Working through mutations in a nanobody against a DUF3846 domain-containing protein

The target is a DUF3846 domain-containing protein from Paludisphaera, and the sequence shown may be one domain of it: MGKKSIKRIVVLIVPVGGEPYPAEIKDGCDGWQEAIGSRSFDMVGVGPGVFIVCADDYHGLDDRPNGCGLYGPYFFVKVDANGHSRSLTEAQLEKCRRYWEARRHVAPPTPAEIDGSGKVFSFSLGSPEHDAYVRARRREAEDRRRFWESL
The binder is a nanobody (VHH), which starts as: QVQLQESGGGLVQAGGSLRLSCAASGTDFALSLMGWYRQAPGKERELVAGITLPFITRYADSVKGRFTISRDNAKNTVYLQMNSLKPEDTAVYYCAVSPEGGSFRERSFDYWGQGTQVTVSS

Residues are numbered sequentially along each chain, not by an antibody scheme. Nothing here is measured in a lab: the structures are computed, and each effect is called from the structure prediction model's own score for the interface.

In the starting model, the nanobody's CDR1 residue L31 rests against the target's F51 and V79. In CDR2, L53, F55 and I56 cover a greasy patch made by the target's W32, F41 and M43, while R58 faces the target's acidic D56. CDR3 runs from the target's D42 towards Y133, R137 and R138 on a helix. The framework residues R45 and W112 sit against the target's F121 and L125. Each step below changes the best design so far and is compared with it.

The first mutation is R58→L, in CDR2. R58 forms a salt bridge with the target's D56 and hydrogen bonds with S40 and the backbone of F41. Does R58→L leave binding unchanged?
Result: No, predicted binding goes down. L58 has no steady contact with the target. Leucine is uncharged, so it probably cannot replace arginine's pairing with an acidic residue. R58 stays.

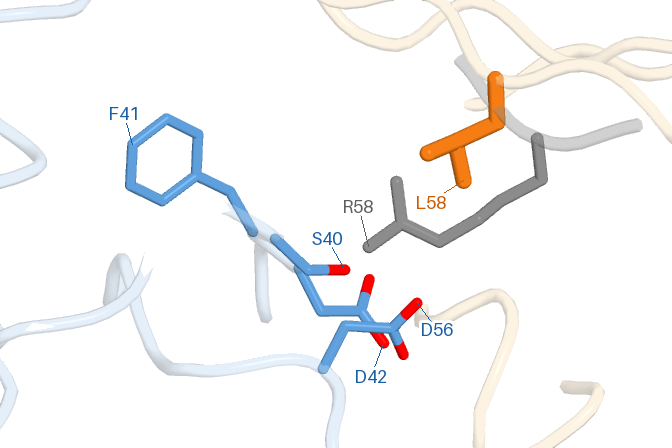
Close-up of R58→L, with the old side chain in gray, the new one in orange and the target's S40, F41, D42 and D56 in blue. These views use one predicted model apiece and draw its polar contacts as dashes; a bond that most other predictions lack is treated as absent in the text.

S103, in CDR3, hydrogen-bonds to the target's D42. How is binding affected by S103→N?
Result: Negatively, by the model's prediction. N103 only grazes the target's D42, M43 and V44, and the hydrogen bond is gone. Asparagine is also polar but larger, and it may fit less well in this spot. S103 stays.

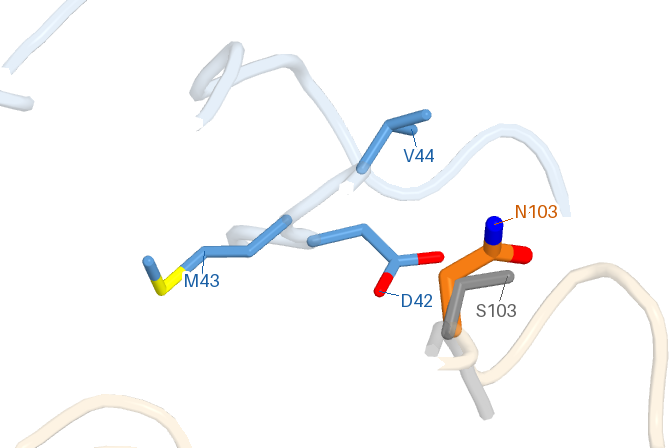
Close-up of S103→N beside the target's D42, M43 and V44.

R107, in CDR3, touches the target's G118 and F121, and its backbone hydrogen-bonds to Y133. May I ask you to tell me whether the R107→S variant binds the target less or more avidly than the best design so far?
Result: About equally avidly, as predicted. The modelled pose shifts somewhat, yet S107 still meets F121 and keeps the backbone bond to Y133. Arginine's charge has no acidic partner on the target here, which may be why losing it costs little. The best design so far stays as it is.

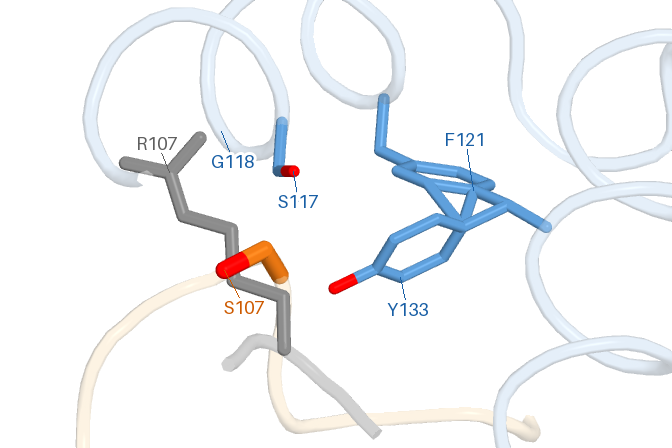
Close-up of R107→S near the target's S117, G118, F121 and Y133.

Two mutations come together in the next step, R58→W/R105→Y. R58 holds its salt bridge with the target's D56, and R105, in CDR3, lies against the target's Y58. Does the pair improve complementarity at the interface with the target?
Result: No, predicted binding worsens. W58 just brushes D56, while Y105 finds new neighbours in the target's L70 and I114. The loss of a positive charge opposite D56 is a likely contributor, as R58→L also did poorly, but the effect of R105→Y cannot be separated out. Neither is kept.

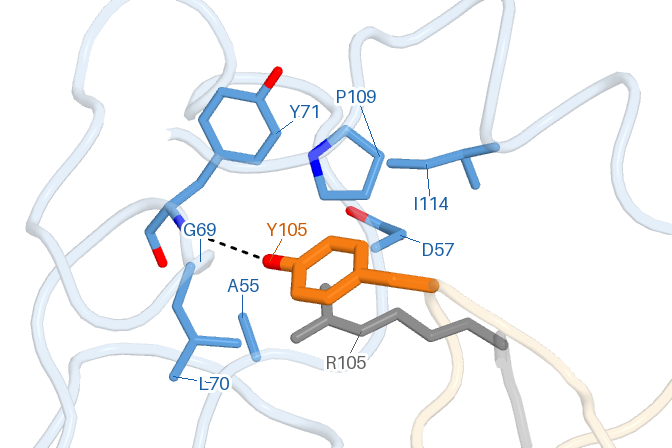
Close-up of R105→Y, with the target's L70, Y71 and I114 among the residues drawn.

T52, in CDR2, makes only slight contact with the target's M43. Suppose T52→I were introduced into the binder. What would happen to its binding?
Result: It would likely improve, according to the prediction. I52 now rests firmly against M43. Isoleucine is more hydrophobic than threonine, which plausibly suits a methionine neighbour. T52→I is carried forward.

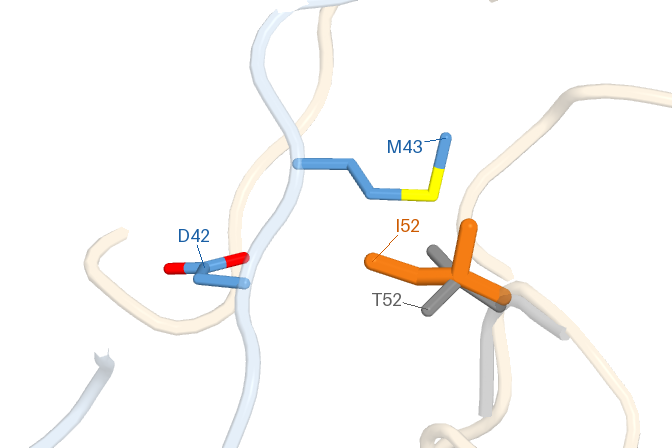
Close-up of T52→I beside the target's D42 and M43.

D110, near the end of CDR3, forms a salt bridge with the target's R137. Does D110→E leave binding unchanged?
Result: Yes, predicted binding is about the same. E110 keeps the salt bridge and also reaches V134. Both side chains carry a negative charge, so the pairing with arginine probably survives the extra length. D110 stays.

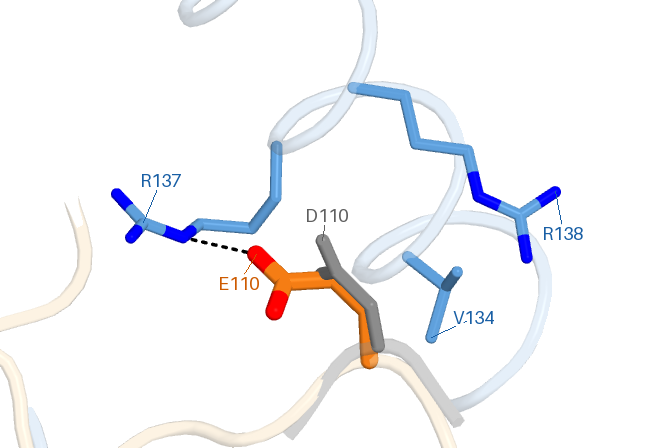
Close-up of D110→E near the target's V134, R137 and R138.

F104, in CDR3, lies against the target's D42, and its backbone hydrogen-bonds to the same residue. How is binding affected by F104→E?
Result: Negatively, the model predicts. E104 keeps no steady contact, and the neighbouring E106 loses its bonds to the target's Y133 and R137. A negative charge placed near acidic D42 is probably repelled. F104 stays.

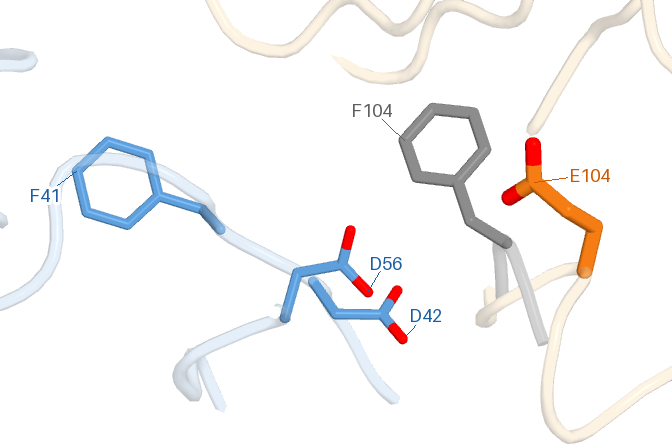
Close-up of F104→E near the target's F41, D42 and D56.

S108, in CDR3, sits against the target's Y133. May I ask whether the S108→A variant binds less or more avidly than the best design so far?
Result: About equally avidly, in the prediction. A108 touches Y133 just as S108 does. The serine's hydroxyl makes no recorded bond to the target, so removing it likely gives up little. S108 stays.

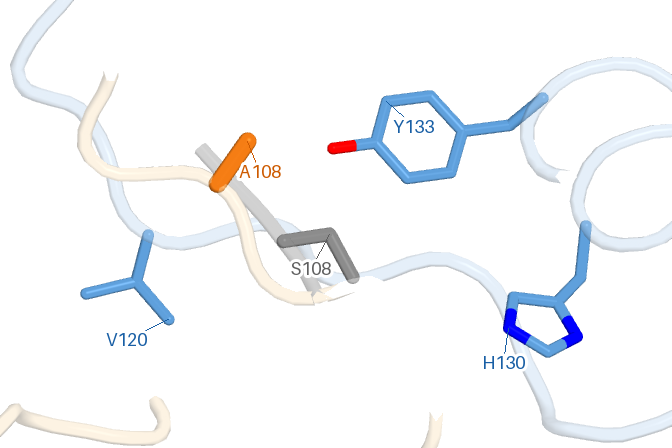
Close-up of S108→A near the target's V120, H130 and Y133.

The next step again joins two CDR3 mutations, S108→N/Y111→W. S108 touches the target's Y133, and Y111 touches R138. Does the pair improve complementarity at the interface?
Result: Yes, binding is predicted to improve. N108 meets F123 as well as Y133, and its backbone now hydrogen-bonds to Y133, whereas W111 has no steady contact. The larger N108 side chain may help fill the space near Y133, but the two mutations arrive together, so neither can be given the credit. Both are carried forward.

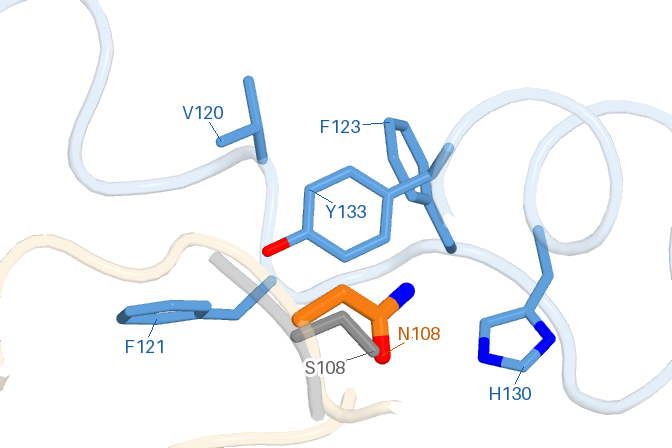
Close-up of S108→N, with the target's F121, F123 and Y133 among the residues drawn.

I56, in CDR2, lies against the target's W32, F41 and M43. Suppose I56→V were introduced. What would happen to binding?
Result: It would likely improve, by prediction. V56 touches the same three residues, so the contacts do not explain the gain; they show only that a slightly smaller hydrophobic side chain still covers the patch. I56→V is carried forward.

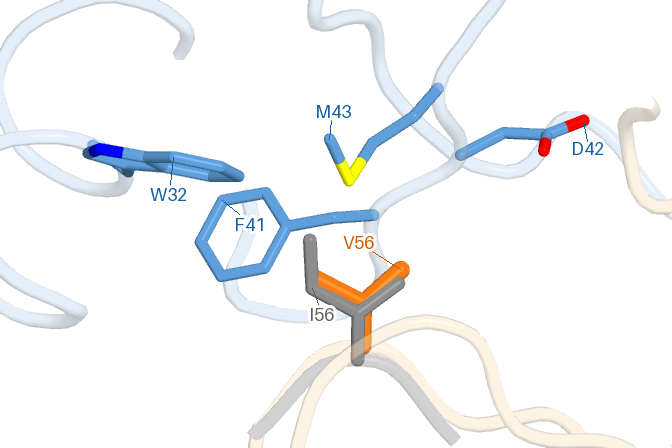
Close-up of I56→V against the target's W32, F41, D42 and M43.

Now take L31→F/R107→F. L31 rests against the target's F51 and V79, and R107 against S117. Does this pair leave binding unchanged?
Result: No, predicted binding goes down. F31 gains contact with G49 and D80, and F107 moves to G118, but the backbone pairing between the binder's G101 and the target's G45 is lost, as is E106's bond to Y133. The bulkier rings may disturb the fit around them, though which one matters is unresolved. Neither is kept.

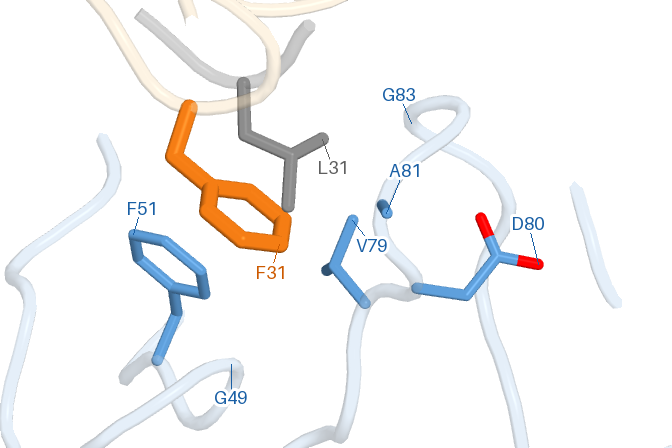
Close-up of L31→F near the target's G49, F51, V79 and D80.

The same CDR1 position changes again in L31→R/R58→K. L31 touches the target's F51 and V79, while R58 pairs with D56 and touches Y58. How is binding affected?
Result: It isn't, really, as far as the model predicts. R31 keeps F51 and V79 and adds a hydrogen bond to the backbone of V79, and K58 keeps the salt bridge with D56. Lysine is also positively charged, which probably explains why that pairing holds. The best design so far stays as it is.

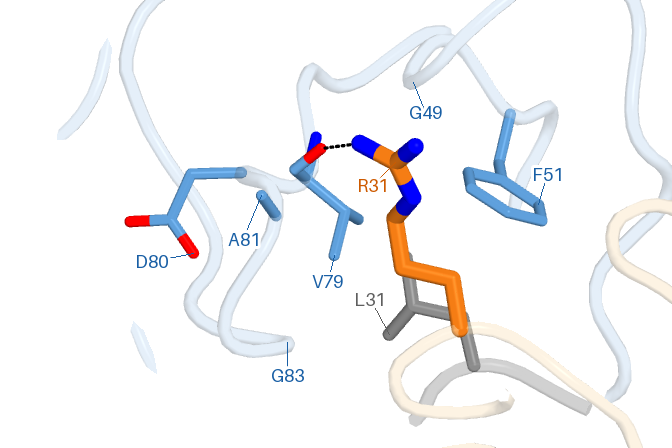
Close-up of L31→R near the target's F51, V79 and D80.

S98, at the start of CDR3, has a faint contact with the target's R137. May I ask whether the S98→I variant binds less or more avidly?
Result: About equally avidly, as predicted. I98 has the same faint contact, so this position probably has little say in binding. S98 stays.

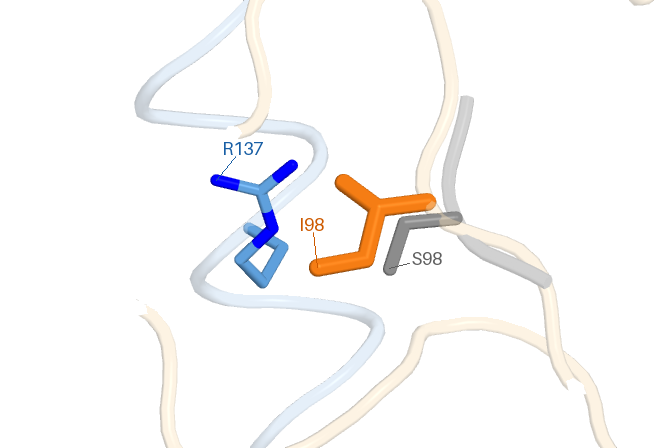
Close-up of S98→I beside the target's R137.

I52 rests against the target's M43, and N108 touches F121 and Y133, with a backbone hydrogen bond to Y133. Does I52→T/N108→S improve complementarity?
Result: No, predicted binding worsens. T52 still touches M43, but S108 only skims Y133 and R137, and E106 loses its bonds to Y133 and R137. Smaller, less hydrophobic or less extended side chains may hold these places less well, but the two effects are not separated. I52 and N108 stay.

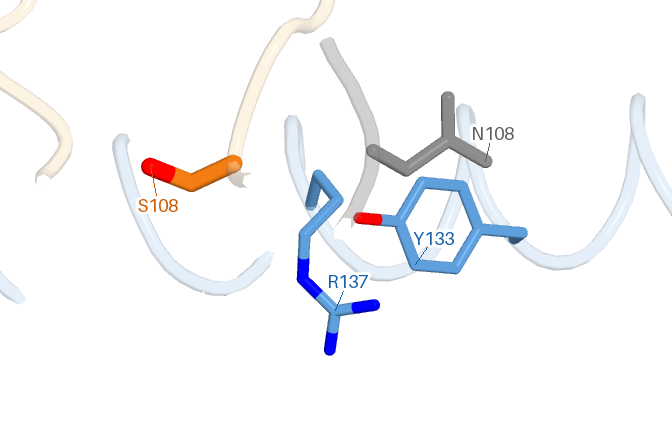
Close-up of N108→S by the target's Y133 and R137, with the old binder laid onto the new pose.

R107 touches the target's S117. Suppose R107→Y were introduced. What would happen to binding?
Result: Probably little change at all, the model suggests. Y107 touches S117 and F121. Its aromatic ring may suit F121, yet E106 loses its bonds to Y133 and R137, so there are losses as well as gains. R107 stays.

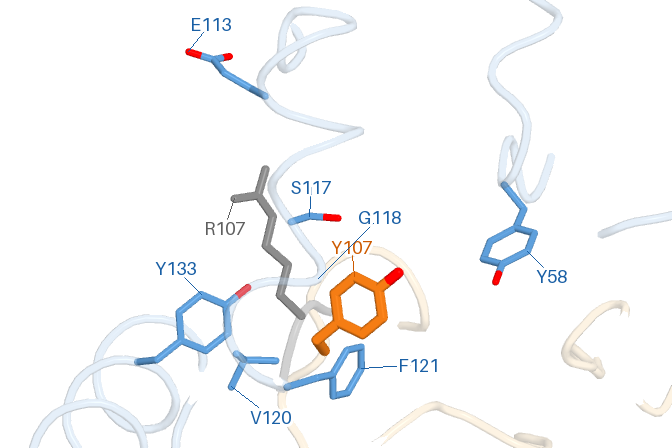
Close-up of R107→Y, with the target's S117, F121 and Y133 among the residues drawn.

I52 still lies against the target's M43. Does I52→P leave binding unchanged?
Result: No, predicted binding goes down by a large margin. P52 itself still touches M43, but L31 loses F51, F55 loses F41 and V56 loses M43. Proline is rigid, and it may reshape the loop that holds these neighbours. I52 stays.

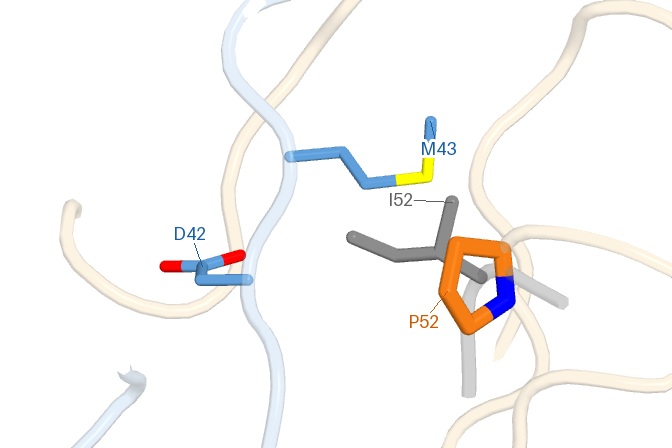
Close-up of I52→P beside the target's D42 and M43.

Consider I52→T/R107→G, where I52 touches the target's M43 and R107 touches S117. How is binding affected?
Result: Negatively, in the prediction. T52 keeps M43, G107 merely skims V120 and F121, and N108 loses its backbone bond to Y133. Glycine has no side chain to offer and may loosen the loop, but threonine could equally be the cause. Neither is kept.

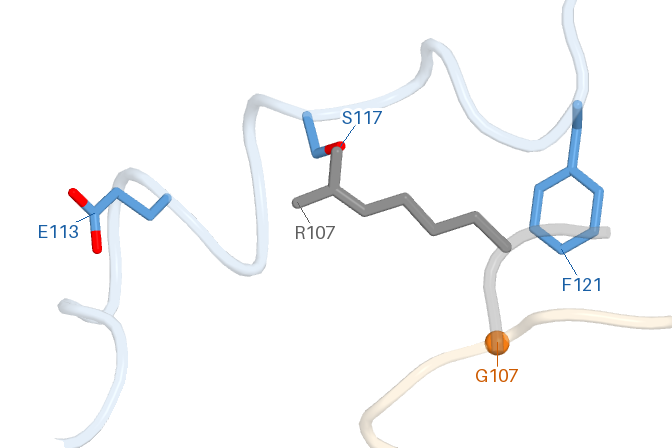
Close-up of R107→G near the target's E113, S117 and F121.

The overall best design therefore carries T52→I, S108→N/Y111→W and I56→V, and its predicted binding is far better than the starting design's: QVQLQESGGGLVQAGGSLRLSCAASGTDFALSLMGWYRQAPGKERELVAGIILPFVTRYADSVKGRFTISRDNAKNTVYLQMNSLKPEDTAVYYCAVSPEGGSFRERNFDWWGQGTQVTVSS

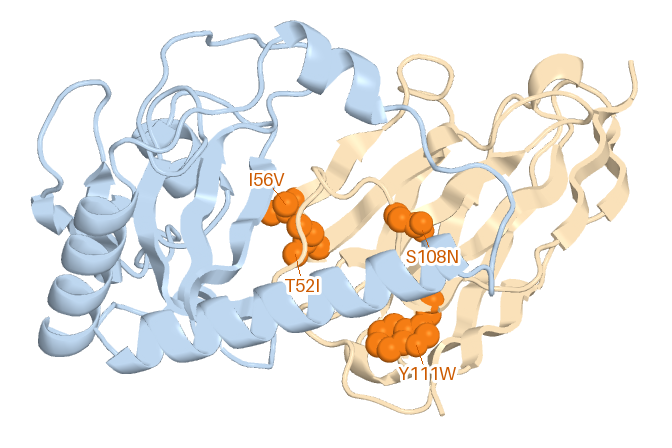
The whole final complex, with the target in pale blue, the binder in pale orange and the side chains that differ from the start as orange spheres.

What does this target want from a binder? The predictions favor a hydrophobic CDR2 surface over its W32, F41 and M43. Position 52 does best with isoleucine: proline is strongly disfavored, and threonine is weaker in the one step that isolates the exchange. Valine is preferred to isoleucine at 56. L53 and F55 share this patch but are never varied, so their importance is inferred from contacts alone.

Charge should match the target's. Position 58 needs a positive side chain opposite D56, and position 110 an acidic one opposite R137, where aspartate and glutamate do equally well. An acidic residue at 104, near D42, is best avoided; phenylalanine is favored there, and a small serine at 103.

Asparagine at 108 looks useful, though it is never tested apart from other mutations. Position 107 accepts serine or tyrosine, and 98 accepts isoleucine, so neither seems to carry the interface. At 31, leucine serves well and arginine appears tolerated, while phenylalanine remains unsettled because it came with a second mutation.